Engineer: Which surface does this nanobody cover on its target, the actinomycete enamine deaminase RidA?

Target: MGKVIQMERTPINPWSWSVTLGFDQATLVEGHRRQLVCSGQDAVDANGTPLHPDDMAAQIELAMDNLQEVLDGAEMTLANVVRLNVYSTDVDELFKHFPLITERFGGNRFATSVLGVARLAAPQLKVLLEATAVD

Starting nanobody: EVQLQASGGGLVQPGGSLRLSCAASGINIGLIIMSWYRQAPGKQREVVATIVFMGVTEYQDSVEGRFTISRDMAKNTVYLQMNSLKPEDTAVYFCNARQARDGGAEYWGQGTQVTVSS

Structure prediction before any mutation:
């Protein structure tokens, strides 16, 4: 069916409401070469020590920085992300700061889920980002 | 370019109601922080109400319960429903859009005058 020369990603939206919130109902990926499946990224330093307790905005920024470091390790960027799960211990607080996430992705859309959880692995942590990227 | 067009101000008696509208173009109001500010004569401009991702809202204490910020995503428009208006609500009201990050862009609409007097 032709060579895999270029990866293509196609947004799938039977309804449009998610587009106005910056995500797609699905992302169809065809012809990719590599898939990077990331562990959850949260607000930890290089030794895994949680930082910024009680500060959702700072935790989001550090979690995004850590995700970017993981992507850099595979020579990918945030533009390669096709799926993001966001887990939080306080979804209402997360939503007050959610533009920090969407701004970092520069308006790129992909498949996204946001879930509330009772707690994350470390009790100081309020948000975790779990991404899948392709190129 | 981003444009914010505020309207709906006017003269109203105490206890009355007004609805302000802010039509936005050049931005997606669902992905930016949208606020109404007001500035009374001789006072500093102050935030009145804010609406963020998924419709999460915050209000200044003096207006909570009386004012409601809302939006129509299809029209890319934010509203401020102002009920039980008091003379101290008299001010020029401004629509504001800003990014969440430090140093992010901020946009202001033209003001619309609200006057509450008997």
């Amino acid at each position: 069916m032709g060579k895999v020369i270029q990866m293509e990603r196609t947004p799938i939206n039977p309804w449009s409401w998610s587009v106005t919130l910056g995500f797609d109902q699905a992302t169809l990926v065809e012809g990719h070469r590599r898939q990077l499946v990331c562990s959850g990224q949260d607000a930890v330093d290089a030794n895994g020590t949680p930082l910024h307790p009680d500060d959702m905005a700072a935790q989001i920024e550090l979690a995004m920085d850590n995700l970017q470091e993981v992507l850099d390790g595979a020579e990918m960027t945030l533009a390669n992300v096709v799926r993001l799960n966001v887990y939080s211990t306080d979804v209402d607080e997360l939503f007050k700061h959610f533009p920090l996430i969407t701004e970092r992705f520069g308006g790129n859309r992909f498949a996204t889920s946001v879930l509330g959880v009772a707690r994350l692995a470390a009790p100081q942590l309020k948000v975790l980002l779990e991404a899948t990227a392709v190129d | 370019e981003v444009q914010l067009q505020a309207s709906g101000g006017g003269l109203v008696q105490p206890g009355g109601s007004l609805r302000l509208s802010c039509a936005a173009s050049g931005i997606n109001i669902g992905l930016i922080i949208m606020s109404w500010y007001r500035q009374a004569p001789g006072k500093q401009r102050e935030v009145v109400a804010t609406i963020v991702f998924m419709g999460v809202t915050e209000y200044q204490d003096s207006v909570e319960g009386r004012f409601t910020i809302s939006r129509d995503m299809a029209k890319n428009t934010v509203y401020l429903q102002m009920n039980s208006l008091k003379p101290e609500d008299t001010a020029v009201y401004f629509c504001n859009a800003r990014q969440a990050r430090d140093g992010g862009a901020e946009y202001w609409g033209q003001g619309t005058q609200v006057t509450v007097s008997s």

Analyst: Numbering each chain sequentially, it covers the target's Thr20 to Gly22 and a helical stretch from Phe95 to Glu103, a largely hydrophobic patch bordered by Lys96 and Glu103. Nothing here has been made or tested; structures and binding effects are all predictions.

Engineer: Gain, loss or no change from the binder substitutions Ile33Val/Phe53Tyr/Ala100Met?

Analyst: A predicted gain, making this the working design. In CDR2, Tyr53 still rests against the target's Leu21, Phe95 and Phe98, and adds a hydrogen bond to the Leu21 backbone. In CDR3, the longer Met100 extends its reach to target His97. Position 33 only grazes Pro99 either way. This mutant alone cannot apportion the credit.

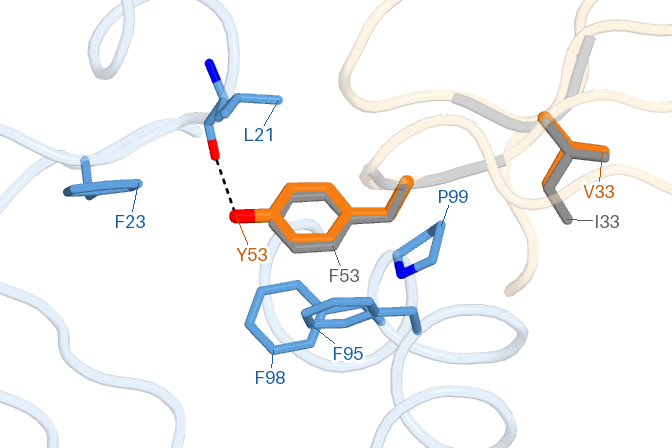
Phe53Tyr and Ile33Val near Leu21, Phe95, Phe98 and Pro99, with old side chains gray, new ones orange and target residues blue. Each close-up shows one of several predicted models, with close polar atoms joined by dashes; the text goes by what most predictions agree on, which may be fewer bonds.

Engineer: True or false: Val52Ile/Tyr53Arg/Arg101Lys would boost affinity.

Analyst: False; predicted affinity falls sharply, and no reliable pose emerges. Arginine brings charge to Tyr53's hydrophobic site, a plausible cause, but the substitutions beside the target's Lys96 and Glu103 could also contribute.

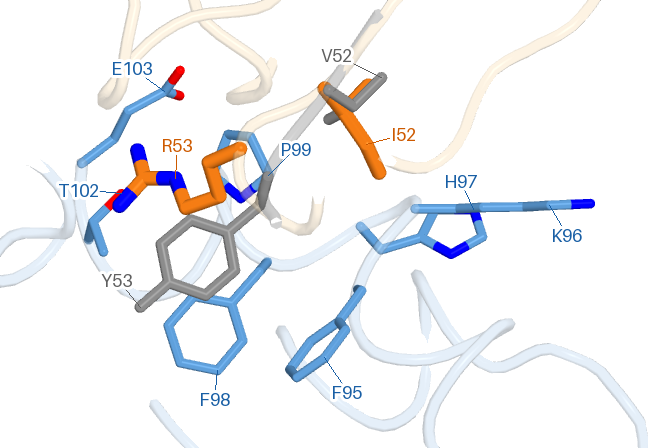
Tyr53Arg and Val52Ile overlaid on the working design's pose, near target Phe95, Lys96, Phe98 and Pro99.

Engineer: In the model, does Gln99Tyr tighten or loosen the complex?

Analyst: Neither, so it is set aside. Both side chains lie against target Glu103. The binder's Arg101 gains a salt bridge to Glu61 and contact with Leu100, but also approaches the positive Arg104, which may offset that.

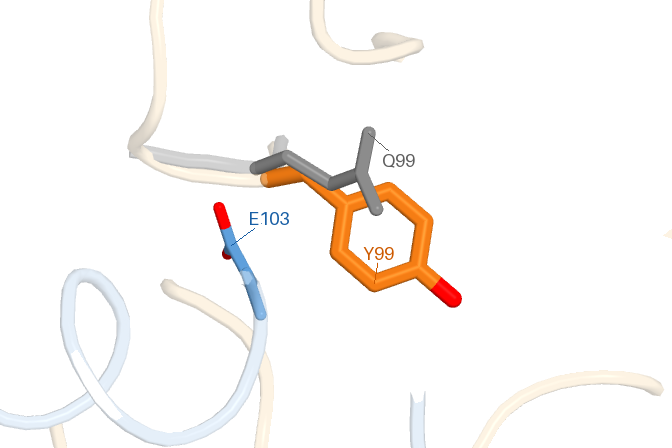
Gln99Tyr beside target Glu103.

Engineer: Does Leu31Phe weaken binding?

Analyst: Yes, greatly, in the prediction, which leaves the pose uncertain. This CDR1 leucine fits against the target's Leu21 and Gly22, where a rigid ring may be too bulky.

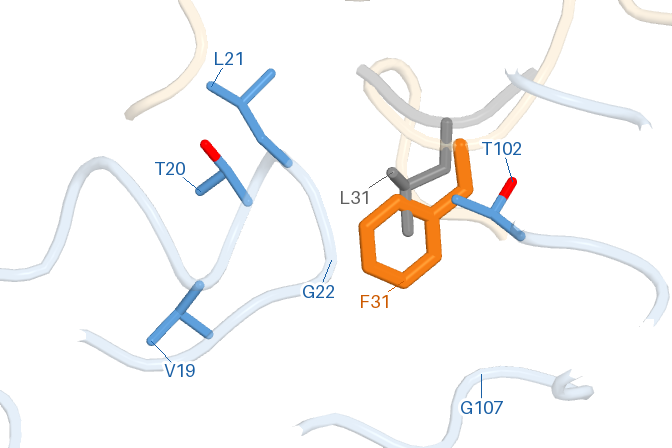
Leu31Phe near target Thr20, Leu21, Gly22 and Thr102.

Engineer: Gain, loss or no change from Tyr53Phe?

Analyst: A predicted loss. The ring keeps its hydrophobic partners, but the hydrogen bond to the target's Leu21 backbone disappears, as does binder Val52's contact with Pro99. Only a hydroxyl is removed, so it probably explains some of the earlier gain.

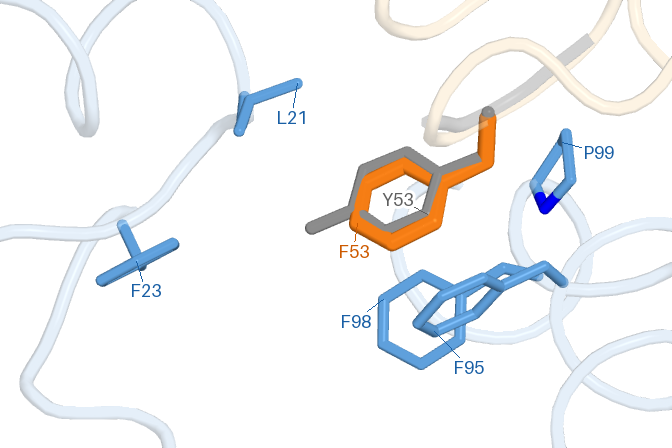
Tyr53Phe among target Leu21, Phe95 and Phe98.

Engineer: True or false: Asn28Tyr/Val52Ile/Arg101Ile would raise affinity.

Analyst: False; computed affinity drops steeply, with no dependable pose. The original residues engage the target's Thr20 backbone, Lys96 and Pro99, and Glu103, respectively. With three sites altered, the cause is unresolved.

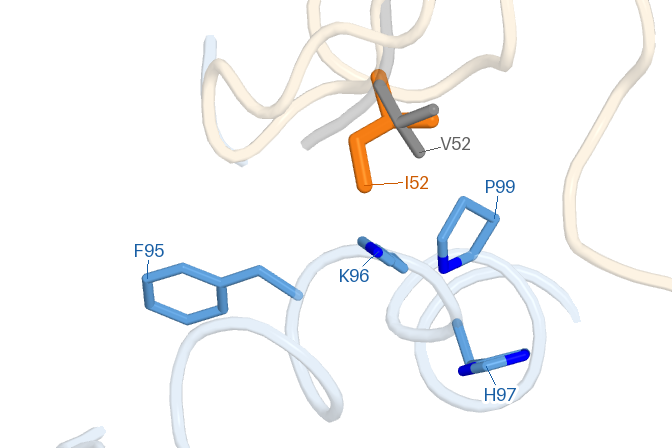
Val52Ile overlaid on the working design's pose, near target Lys96 and Pro99.

Engineer: Does Leu31Thr/Tyr53Leu/Met54Asn tighten or loosen the modelled complex?

Analyst: It loosens it greatly, and the binder cannot be placed with confidence. All three original residues touch target Leu21. Smaller replacements, two of them polar, probably cover that hydrophobic spot poorly.

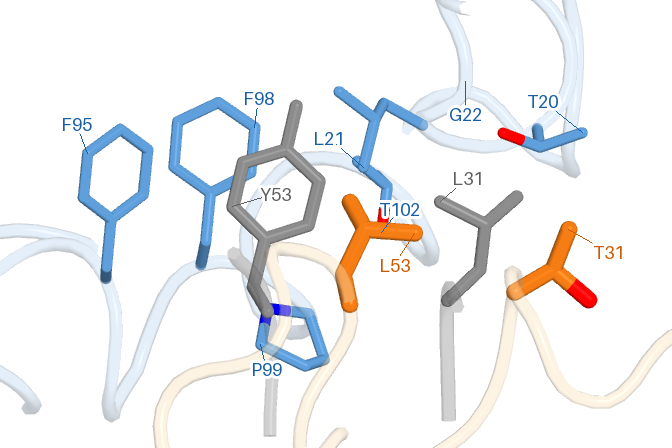
Tyr53Leu and Leu31Thr near target Leu21, Gly22, Phe95 and Phe98.

Engineer: Does Asn28Tyr alone weaken binding?

Analyst: Yes, predicted binding is much weaker, without a trustworthy pose. In CDR1, Asn28 hydrogen bonds to the target's Thr20 backbone, a geometry the larger tyrosine probably cannot reproduce. This could suffice to explain the earlier triple mutant containing it.

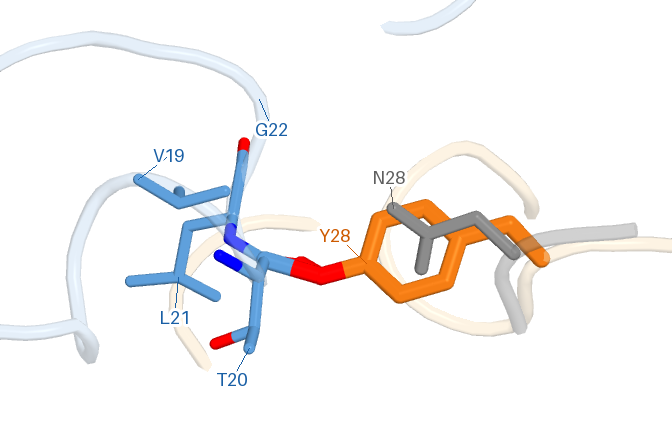
Asn28Tyr near target Val19, Thr20 and Leu21.

Engineer: Gain, loss or no change from Val52Phe/Gln99Tyr?

Analyst: A predicted gain, and both enter the working design. Phe52 stays against target Lys96 but leaves Pro99, while binder Val56 picks up Asp92. Tyr99 still meets Glu103, and Arg101 again reaches Glu61 and Leu100. Since Gln99Tyr alone was neutral, Phe52 probably matters, perhaps by laying its ring along the lysine's hydrocarbon chain.

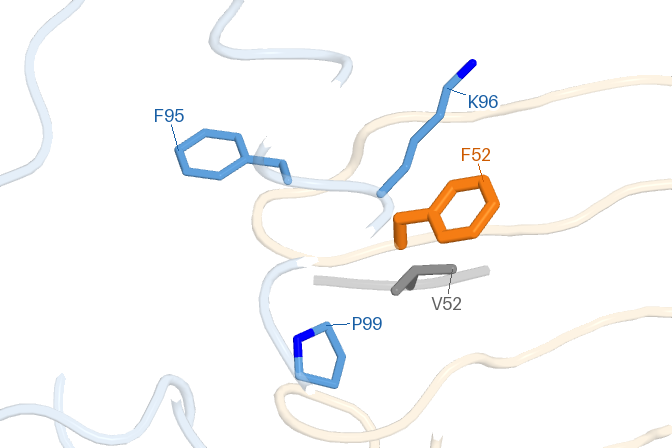
Val52Phe near target Phe95, Lys96 and Pro99.

Engineer: True or false: Phe52Val/Tyr99Arg/Met100Ala would improve affinity.

Analyst: False; modelled affinity goes far down. Ala100 loses target His97, Arg99 hardly reaches Glu103, and Val52 offers Lys96 a smaller surface. Binder Glu58 gains contact with Lys96, but reduced packing at the three altered sites may outweigh it.

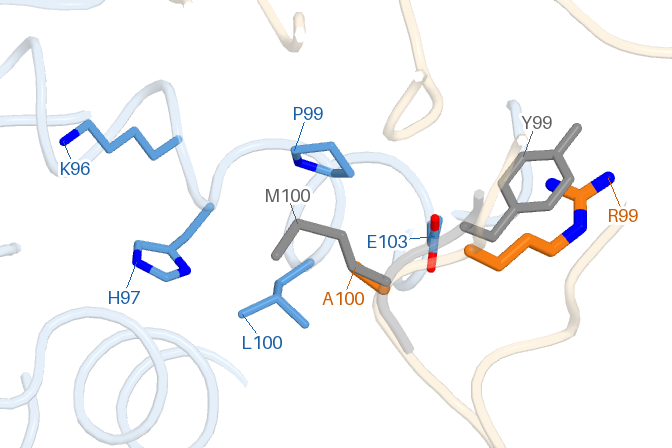
Met100Ala and Tyr99Arg near target His97, Pro99, Leu100 and Glu103.

Engineer: In the model, does Asn28Leu/Phe52Lys/Tyr99Lys tighten or loosen the complex?

Analyst: It loosens it severely, leaving no credible pose. Leucine lacks the amide that could bond to target Thr20, and Lys52 would put a positive charge beside Lys96. Both are suspects, though neither is isolated.

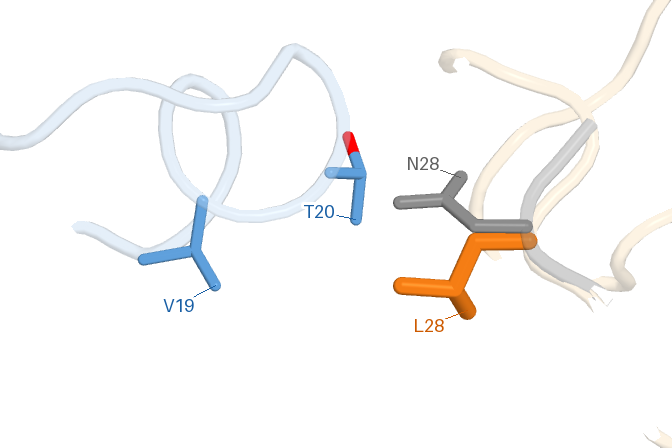
Asn28Leu overlaid on the working design's pose, near target Val19 and Thr20.

Engineer: Does Ile32Val weaken binding?

Analyst: No, it strengthens predicted binding and joins the working design. Neither residue at this CDR1 position touches the target consistently, so the contacts offer no explanation. An effect on loop shape is possible.

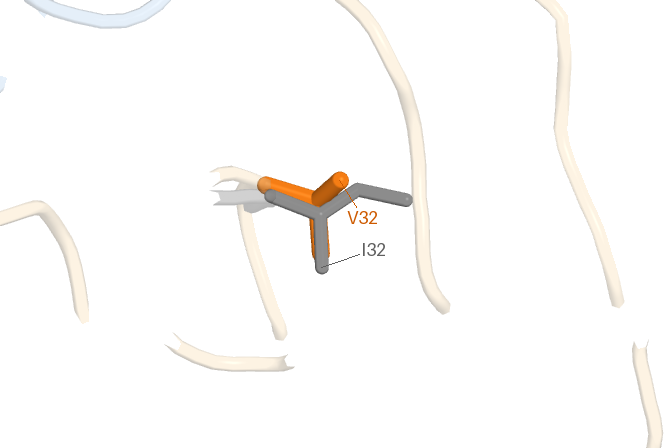
Ile32Val, with no target residue close enough to draw.

Engineer: Gain, loss or no change from Val56Tyr?

Analyst: A large predicted loss. In CDR2, valine touches the target's Asp92, Phe95 and Lys96, whereas tyrosine loses Phe95. The site seems to suit a compact side chain.

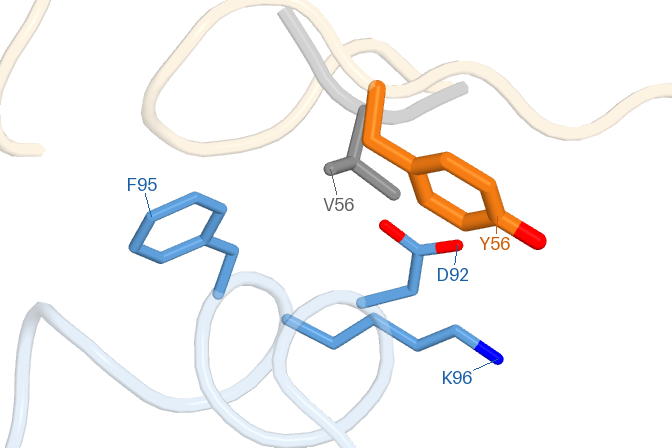
Val56Tyr near target Asp92, Phe95 and Lys96.

Engineer: True or false: Tyr99Lys would boost affinity.

Analyst: False; predicted affinity stays about level, and Tyr99 remains. Lysine lies against target Glu103 as tyrosine does, forming no salt bridge despite the opposite charges.

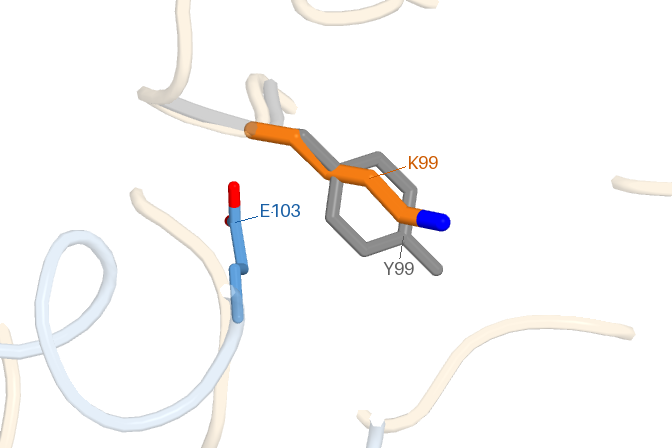
Tyr99Lys beside target Glu103.

Engineer: Does Phe52Val/Tyr53Phe tighten or loosen the computed complex?

Analyst: It loosens it considerably. Val52 regains target Pro99, but the hydrogen bond to Leu21 goes, along with binder Val56's contact with Asp92. The drop exceeds that from Tyr53Phe alone in an earlier design, suggesting that Phe52 also contributes.

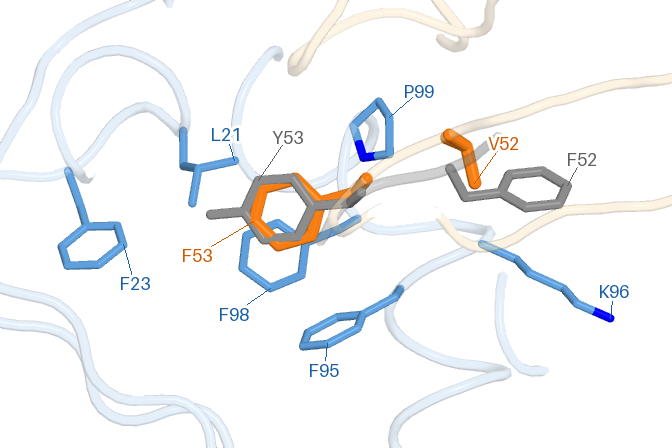
Tyr53Phe and Phe52Val near target Leu21, Phe95, Lys96 and Pro99.

Engineer: Does Gly30Val/Tyr53Trp/Met100Leu weaken binding?

Analyst: Yes, by a wide margin in the model. Val30 presses closer to the target's Thr20 and Leu21, and Trp53 keeps the Leu21 hydrogen bond while adding Phe23 and Val114. However, binder Asn28 loses its bond to Thr20, Leu31 leaves Leu21 and Gly22, and position 100 loses its backbone bond to Glu103. The added bulk may displace existing contacts.

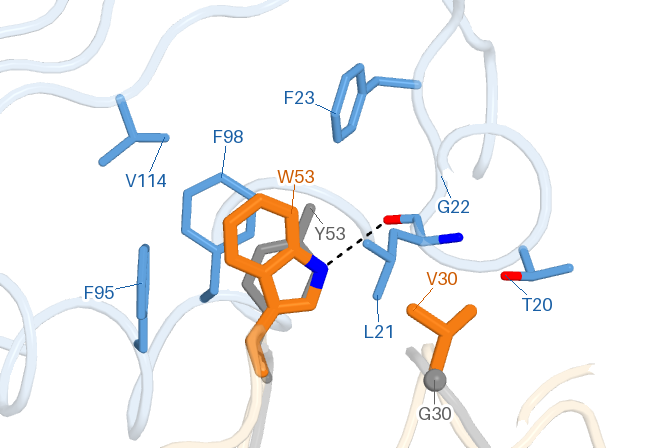
Tyr53Trp and Gly30Val near target Thr20, Leu21, Phe23 and Val114.

Engineer: Gain, loss or no change from Tyr53Leu/Glu58Leu/Asp102Ala?

Analyst: A large predicted loss, with no convincing pose. Leucines can supply neither Tyr53's hydrogen bond nor Glu58's salt bridge to target Lys96, and binder Asp102 has no stable target contact to lose. Their separate effects are unknown.

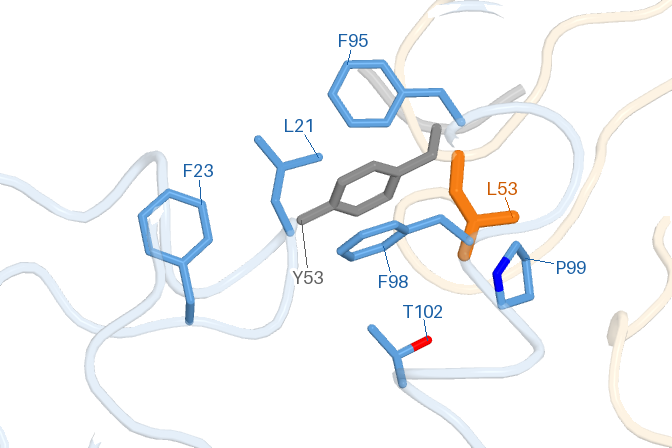
Tyr53Leu overlaid on the working design's pose, near target Leu21, Phe95 and Phe98.

Engineer: Which design comes out best overall?

Analyst: The one carrying Ile32Val/Ile33Val/Val52Phe/Phe53Tyr/Gln99Tyr/Ala100Met. Its predicted binding is far better than the starting nanobody's, and its interface is modelled with confidence.

Final nanobody: EVQLQASGGGLVQPGGSLRLSCAASGINIGLVVMSWYRQAPGKQREVVATIFYMGVTEYQDSVEGRFTISRDMAKNTVYLQMNSLKPEDTAVYFCNARYMRDGGAEYWGQGTQVTVSS

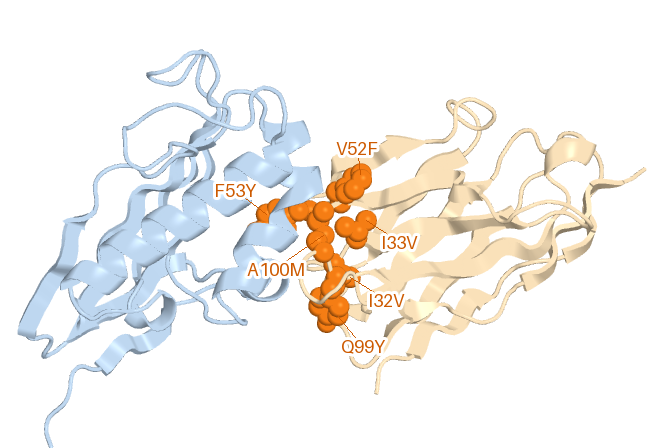
The final complex, with the target pale blue, the binder pale orange and side chains that differ from the start as orange spheres.

Engineer: What does this target want from a binder?

Analyst: The predictions favor close hydrophobic packing secured by hydrogen bonds to the target's backbone. At binder position 53, tyrosine supplies both, against Leu21, Phe95 and Phe98. Around it, they favor Asn28 bonding to Thr20, Leu31 against Leu21 and Gly22, an aromatic Phe52 along Lys96, and a compact Val56 touching Phe95. Val32 helps without steady contact, while position 99 accepts glutamine, tyrosine or lysine.

The best design also has Met54 on Leu21 and Phe95, Met100 across His97, Pro99 and Leu100, and salt bridges from Glu58 to Lys96 and Arg101 to Glu61, though none of these is varied alone. The predictions argue against large aromatic rings at 28, 31 and 56, and against removing the hydroxyl at 53. Positive charge at 52 or 53 and polar replacements around target Leu21 also look unfavorable, although that evidence comes only from combined substitutions.